Designing a minibinder against a Bacillota plasmid stabilization protein

The chemical problem at this site was a mixed surface: methionines and aromatic rings lay among acidic and basic side chains, so a binder had to cover greasy patches without stranding charges away from water. The target was a plasmid stabilization protein from Bacillota, and the binder was a helical design of 65 residues. All structures and binding outcomes here were computed by a predictive model, not measured.

Target sequence: MKYLLRYTPEAARDMMDVWDGVYEASKDYDTADKYVDELRELIADKKQFPFSGVMVKYRGLFTGFYAVRYKKYFAFYRVRGNNIEVVRIIMAKRDFMKILFGDAED

Starting binder: FNFDGLTKAERRHLIDVQQHKIPALIRLYRALVRDMGGHEPDIDRFKEDTLPHIKAEIAALRAGL

Modelled complex:
Amino acid sequence: MKYLLRYTPEAARDMMDVWDGVYEASKDYDTADKYVDELRELIADKKQFPFSGVMVKYRGLFTGFYAVRYKKYFAFYRVRGNNIEVVRIIMAKRDFMKILFGDAED
Amino acid sequence: FNFDGLTKAERRHLIDVQQHKIPALIRLYRALVRDMGGHEPDIDRFKEDTLPHIKAEIAALRAGL
Repeated sequence: MKYLLRYTPEAARDMMDVWDGVYEASKDYDTADKYVDELRELIADKKQFPFSGVMVKYRGLFTGFYAVRYKKYFAFYRVRGNNIEVVRIIMAKRDFMKILFGDAED
Repeated sequence: FNFDGLTKAERRHLIDVQQHKIPALIRLYRALVRDMGGHEPDIDRFKEDTLPHIKAEIAALRAGL
């Protein structure tokens, strides 16, 4: 099966926030570019191996999301038909279950 | 934007930082579109949101020079 990659608007914004965060930490544009390029490549590899990510489970049940880790970040995606949809890119230290599945905090 | 406490040197530095972000984020946006096969309109928010916001920030910084 031939898989296509999608980024949700939230995931695209998350990727730009990764760039900003790496730039703020390193103060070097090339470092931020390279970091994001490597993260993008890791995500794009899922077009060949869509089920190679870590299954995200809640109480032992598969949530429908996979995770792939690059350094300080997880990229969360799901497989919908022939689409690999990246839904969020979140720092590993954060409570990603709340971000992915939590109710509105308001 | 509230930059009232910044010196002119601080303003020039922040303008330089923000100006260099623009081409980097354009490269990133184009790379994401390329990874998706060039057919994903749902990430047009960069053009309508992020880029105008950065440009407005630069203009506000310049007003204090």

Each step was compared with the reference, meaning the best design up to that point. Residues belong to the binder unless marked as the target's.

The first step was Leu28Met, in helix 1, where leucine rested against target Met15, Met16 and Val36. Set against the reference, its predicted binding was indistinguishable, and leucine stayed. Methionine touched the same three residues, suggesting that a flexible hydrophobic chain of similar size could do the same job.

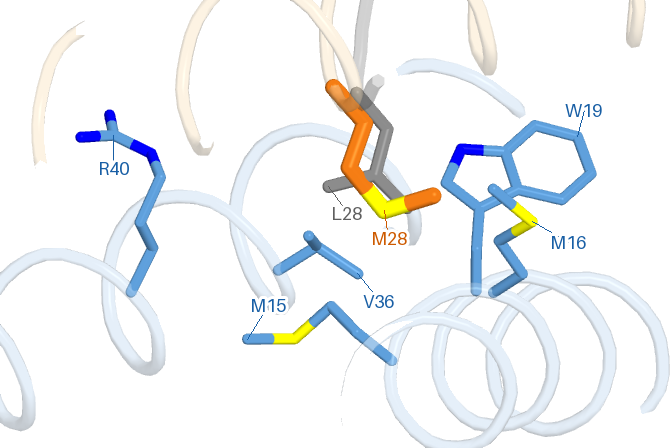
Leu28Met, with the old side chain gray, the new one orange, and target residues including Met15, Met16 and Val36 blue. Dashes in these pictures mark polar contacts in a single prediction; only those that persist from model to model count as bonds in the text.

Leu28Asp put an acid into that same hydrophobic contact. This variant was predicted to bind far less strongly, and the model could not place it reliably. The likely cost was burying a short, charged side chain against the target's methionines.

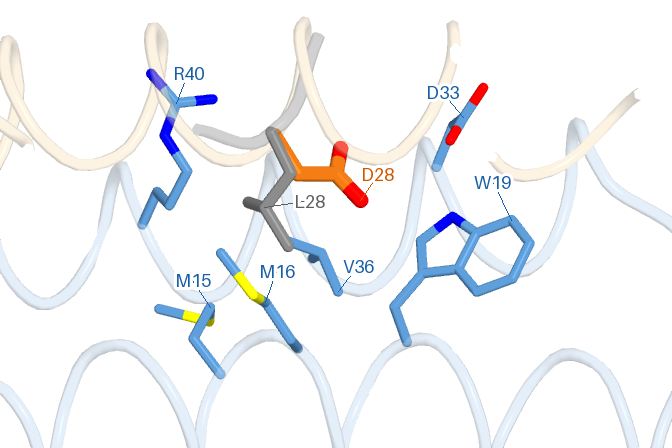
Leu28Asp laid onto the earlier pose, near target Met15, Met16 and Val36.

Lys21Glu reversed a charge in helix 1, where lysine lay against target Trp19 and formed a salt bridge with target Asp20. Per the model, binding moved sharply downward. No dependable pose emerged, plausibly because an attraction had become a repulsion between two acids.

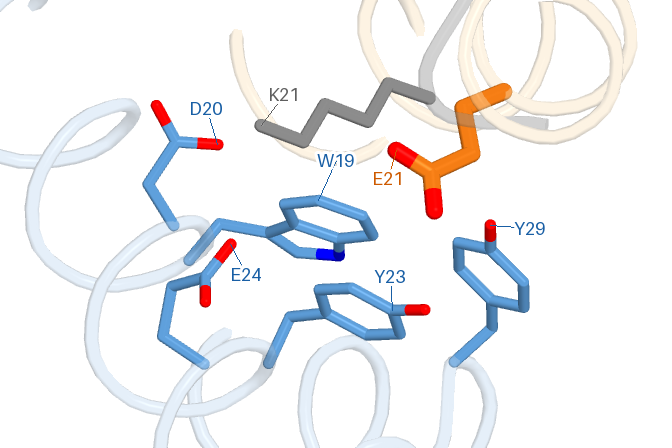
Lys21Glu laid onto the earlier pose, near target Trp19 and Asp20.

Leu32Ala and Met36Leu came together, late in helix 1. Leu32 had touched target Tyr7, Ala12, Met15 and Arg40, while Met36 lay on the target's strand at Leu5, Arg6 and Tyr7. The variant lost much of its predicted affinity and had no clear placement. Alanine may have left a cavity, though neither swap was tested alone.

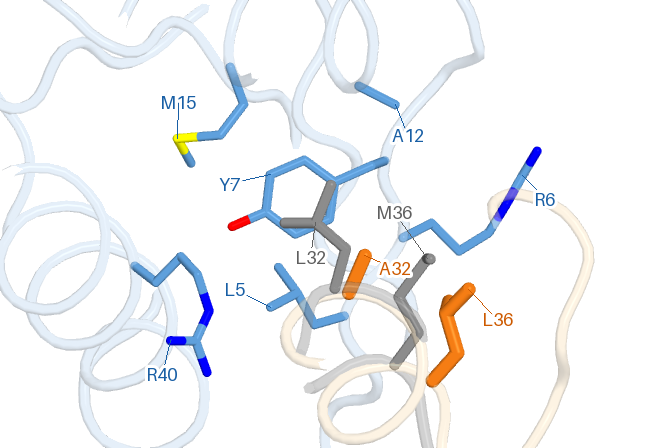
Leu32Ala and Met36Leu laid onto the earlier pose, near target Leu5, Tyr7 and Met15.

Ile43Met changed a helix 2 residue with no consistent target contact. Modelled binding proved about equal to that of the reference, which was retained. Methionine found no steady partner either, which probably explained the indifference.

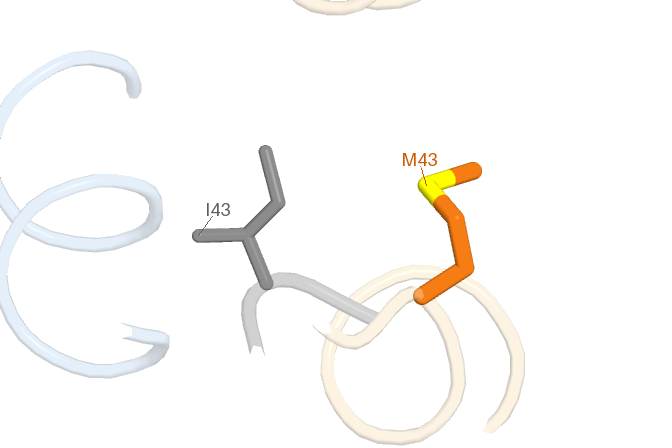
Ile43Met, with the old binder laid onto the new pose and no target residue close enough to draw.

Met36Gly removed the side chain lying on target Leu5, Arg6 and Tyr7. The variant was predicted to bind more strongly and became the reference. Gly36 made a backbone hydrogen bond to target Arg6, and Pro41 settled against target Tyr7 and Ala12, although Arg45 came near the like-charged target Arg13. Losing bulk may have let the main chain approach the strand.

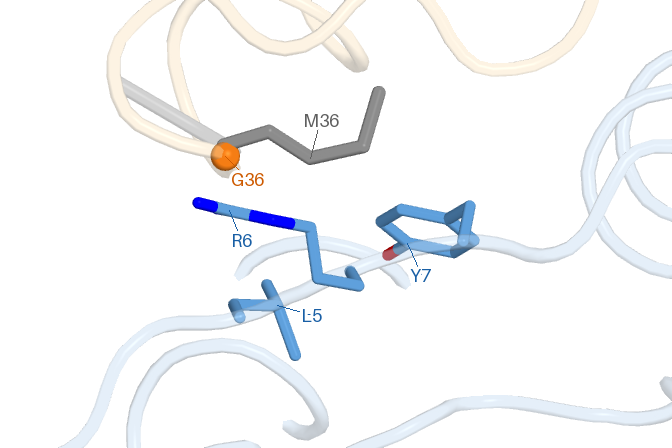
Met36Gly beside target Leu5, Arg6 and Tyr7.

Asp16Trp and Asp35Asn replaced two acids in helix 1. Asp16 had only grazed target Tyr29, whereas Asp35 had a salt bridge to target Arg40 and a backbone hydrogen bond to target Lys47. Computed binding fell steeply, leaving no trustworthy pose. Neutralizing Asp35 was a plausible cause, but so was the bulky tryptophan.

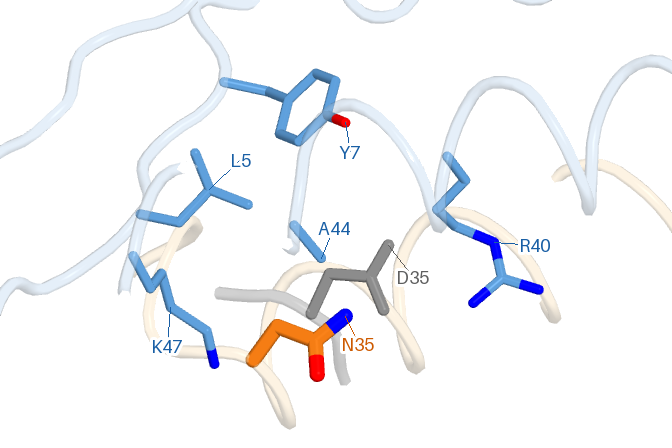
Asp35Asn with target Arg40 and Lys47.

Tyr29Met changed a helix 1 ring that leaned on target Met16. The variant suffered a large loss of predicted affinity. Methionine still reached target Met16, but Pro41 lost its packing against target Tyr7, as did Arg45 against target Arg13. The ring may have braced the binder's shape, though the contacts hardly explained so large a drop.

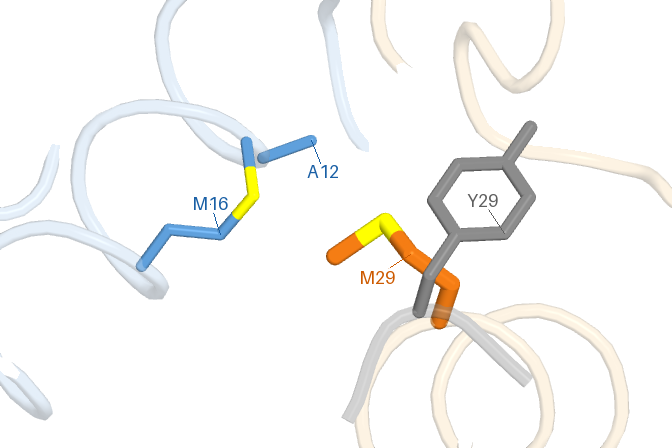
Tyr29Met beside target Ala12 and Met16.

Leu32Lys and Arg34Gly altered the leucine nestled among target Tyr7, Ala12, Met15 and Arg40, and an arginine close to that same Arg40. Against the reference, predicted binding was far inferior, with no reliable pose. A buried lysine, a helix loosened by glycine, or both could have been responsible.

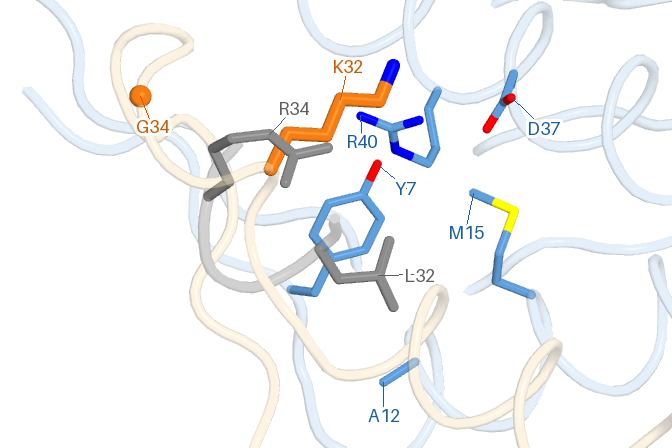
Leu32Lys and Arg34Gly laid onto the earlier pose, near target Tyr7, Met15 and Arg40.

Lys21Leu and Leu28Ile revisited the lysine paired with target Asp20 and the leucine on the target's methionines. The variant was expected to bind much less strongly. Leu21 still touched target Trp19 but had no salt bridge, while Ile28 kept the old contacts and added that tryptophan. The lost charge pair would fit the Lys21Glu result, although beta-branched isoleucine might also have suited the helix poorly.

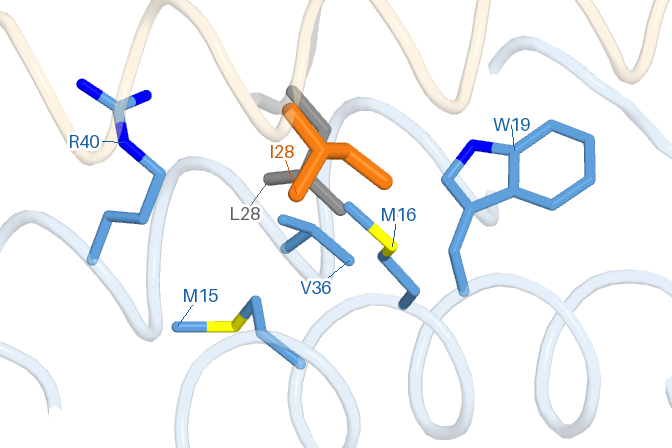
Leu28Ile among target Met15, Met16, Trp19 and Val36.

Asp35Glu lengthened the acid that engaged target Arg40 and Lys47. In the model, binding dropped a long way. Glu35 kept the salt bridge to target Arg40, but its backbone bond to target Lys47 disappeared, as did Ala31's contact with that arginine. With the charge unchanged, geometry seemed to be what mattered.

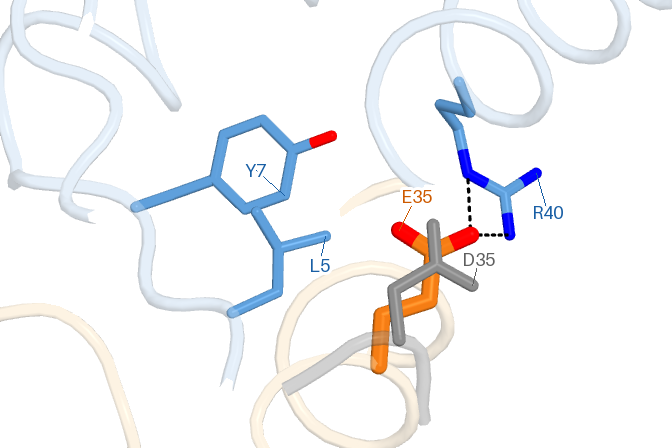
Asp35Glu with target Leu5, Tyr7 and Arg40.

Glu40Asp shortened a loop acid that had no regular partner on the target. The variant gained a great deal of predicted affinity and became the reference. Asp40 formed a salt bridge with target Arg6, and the pose shifted. Asp16 now hydrogen-bonded to target Tyr29, and Val17 reached target Trp19 and Tyr29, while binder Leu28, Tyr29 and Leu32 lost touch with target Val36, Met16 and Met15, respectively. The benefit may have come from this reseating as much as from the new charge pair.

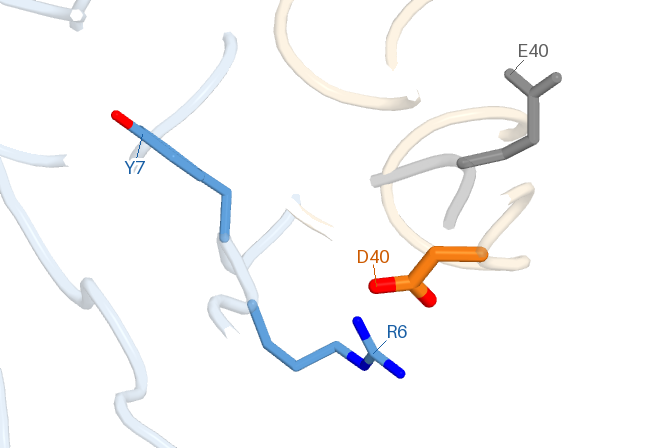
Glu40Asp beside target Arg6 and Tyr7.

Leu28Phe and Leu32Gly enlarged the residue on target Met15 and Met16 and stripped the one on target Tyr7 and Arg40. Compared with the new reference, computed binding was far poorer, and no convincing pose remained. Crowding at 28 and a hole at 32 were both possible reasons.

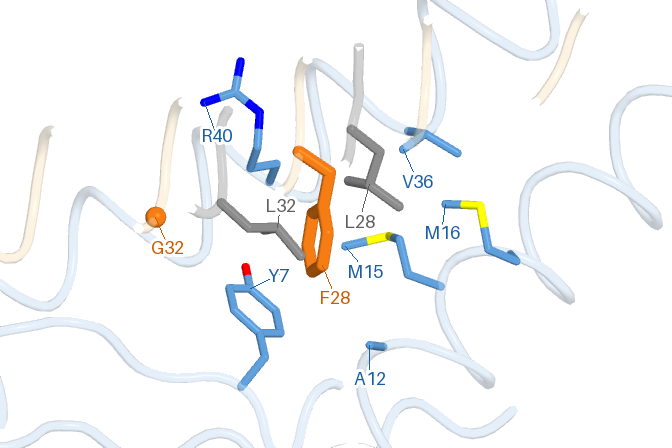
Leu28Phe and Leu32Gly with target Tyr7, Met15, Met16 and Arg40.

His13Tyr and Lys21Arg followed in helix 1. His13 had touched target Tyr23, and Lys21 had lain along target Met16 and Trp19 while pairing with target Asp20. The variant was expected to bind less strongly. Tyr13 merely brushed target Lys27, and Arg21 kept the salt bridge but left target Trp19. Asp16 lost its hydrogen bond and Val17 some packing, suggesting that the two swaps together unsettled this end of the helix.

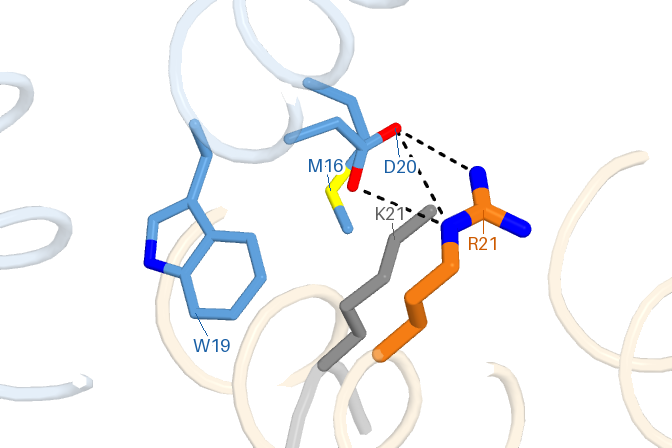
Lys21Arg with target Met16, Trp19 and Asp20.

Phe46Trp and Pro52Ala were both in helix 2, where Phe46 covered target Ala12, Arg13 and Met16 and Pro52 made no lasting contact. Per the model, binding moved upward, and both swaps entered the reference. Trp46 covered the same residues, and Ala52 stayed off the target. Asp35 and Gly36 gained main-chain hydrogen bonds to the backbone of target Leu5, Asp35 traded its backbone bond to target Lys47 for a salt bridge, and Leu32 left target Arg40. A broader ring or a more regular helix without proline could have helped.

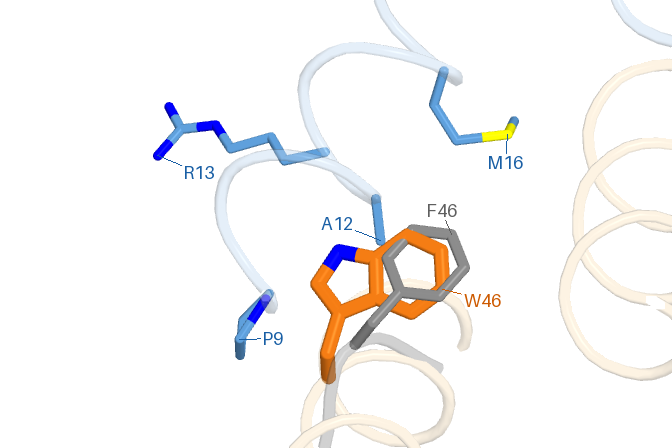
Phe46Trp against target Pro9, Ala12, Arg13 and Met16.

Trp46Met then replaced the ring on target Ala12, Arg13 and Met16 with a flexible chain. The variant lost predicted affinity. Met46 touched target Pro9, Ala12 and Arg13 but no longer Met16, and Ile43 came away from target Pro9. A broad aromatic face apparently spanned this patch better.

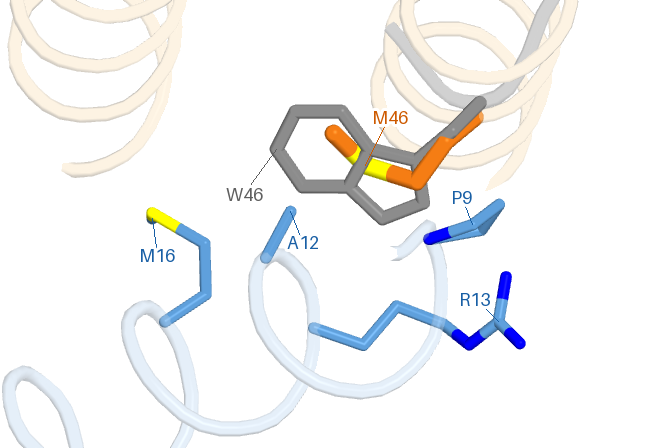
Trp46Met against target Pro9, Ala12, Arg13 and Met16.

Arg34Ala removed the positive charge near target Arg40. Its modelled binding could not be told apart from the reference's, so arginine stayed. Ala34 had no persistent target contact, and the apparent repulsion had presumably cost little.

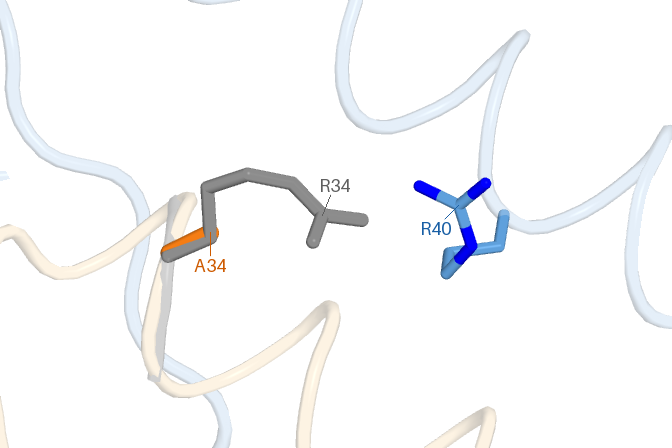
Arg34Ala near target Arg40.

Ala24Leu and Asp35Lys changed a small helix 1 residue on target Trp19 and the acid holding target Leu5 and Lys47. The variant was predicted to bind less strongly. Leu24 added target Met16, and Asp16 and His20 gained hydrogen bonds, but Lys35 made only a backbone bond to target Lys47. Arg27's salt bridge to target Asp33 and Gly36's bond to target Arg6 also vanished. Charge reversal was a likely contributor, though the larger leucine could have shared the blame.

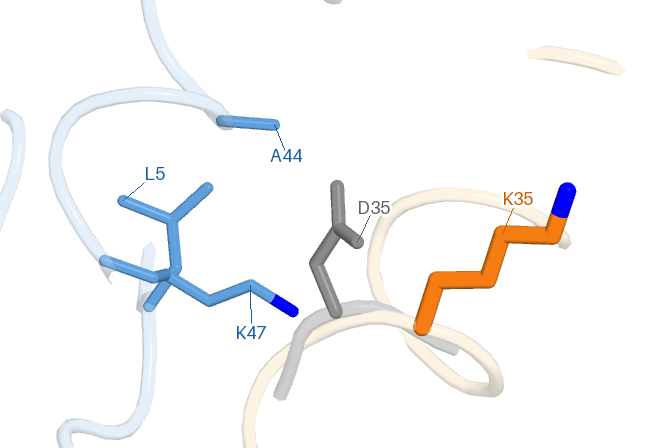
Asp35Lys with target Leu5, Ala44 and Lys47.

The best design overall carried Met36Gly, Glu40Asp, Phe46Trp and Pro52Ala. It had a confidently modelled interface and was predicted to bind far better than the starting binder.

Final binder: FNFDGLTKAERRHLIDVQQHKIPALIRLYRALVRDGGGHDPDIDRWKEDTLAHIKAEIAALRAGL

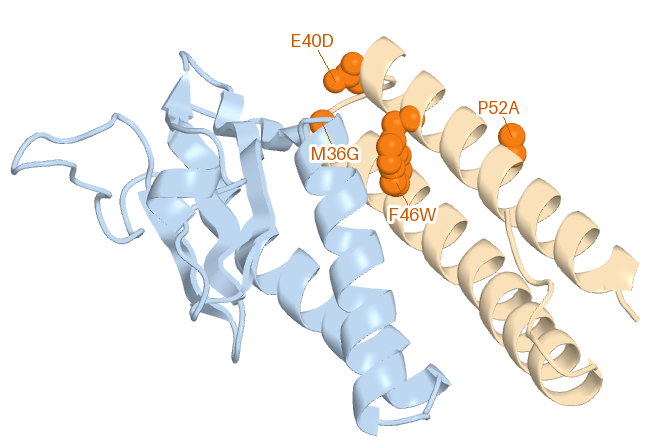
The final complex, with the target pale blue, the binder pale orange and side chains that differ from the start as orange spheres.

Taken together, the predictions favored a helix with medium-sized hydrophobic residues at its center: leucine or methionine at 28 against target Met15 and Met16, and leucine at 32 against target Tyr7, although 32 was only changed in paired swaps. Val17, His20 and Ala24 covered target Trp19, and lysine at 21 both touched that ring and paired with target Asp20. Tyrosine was preferred to methionine at 29.

Near the target's strand, the predictions favored aspartate at 35, glycine at 36 and aspartate at 40, even though the Asp40 salt bridge did not persist in the final model. Position 46 did best with a large aromatic ring, while 34 and 43 tolerated the single swaps tried. The changes to avoid were charge or lost bulk in the hydrophobic center, an acid facing target Asp20, and lengthening the acid at 35.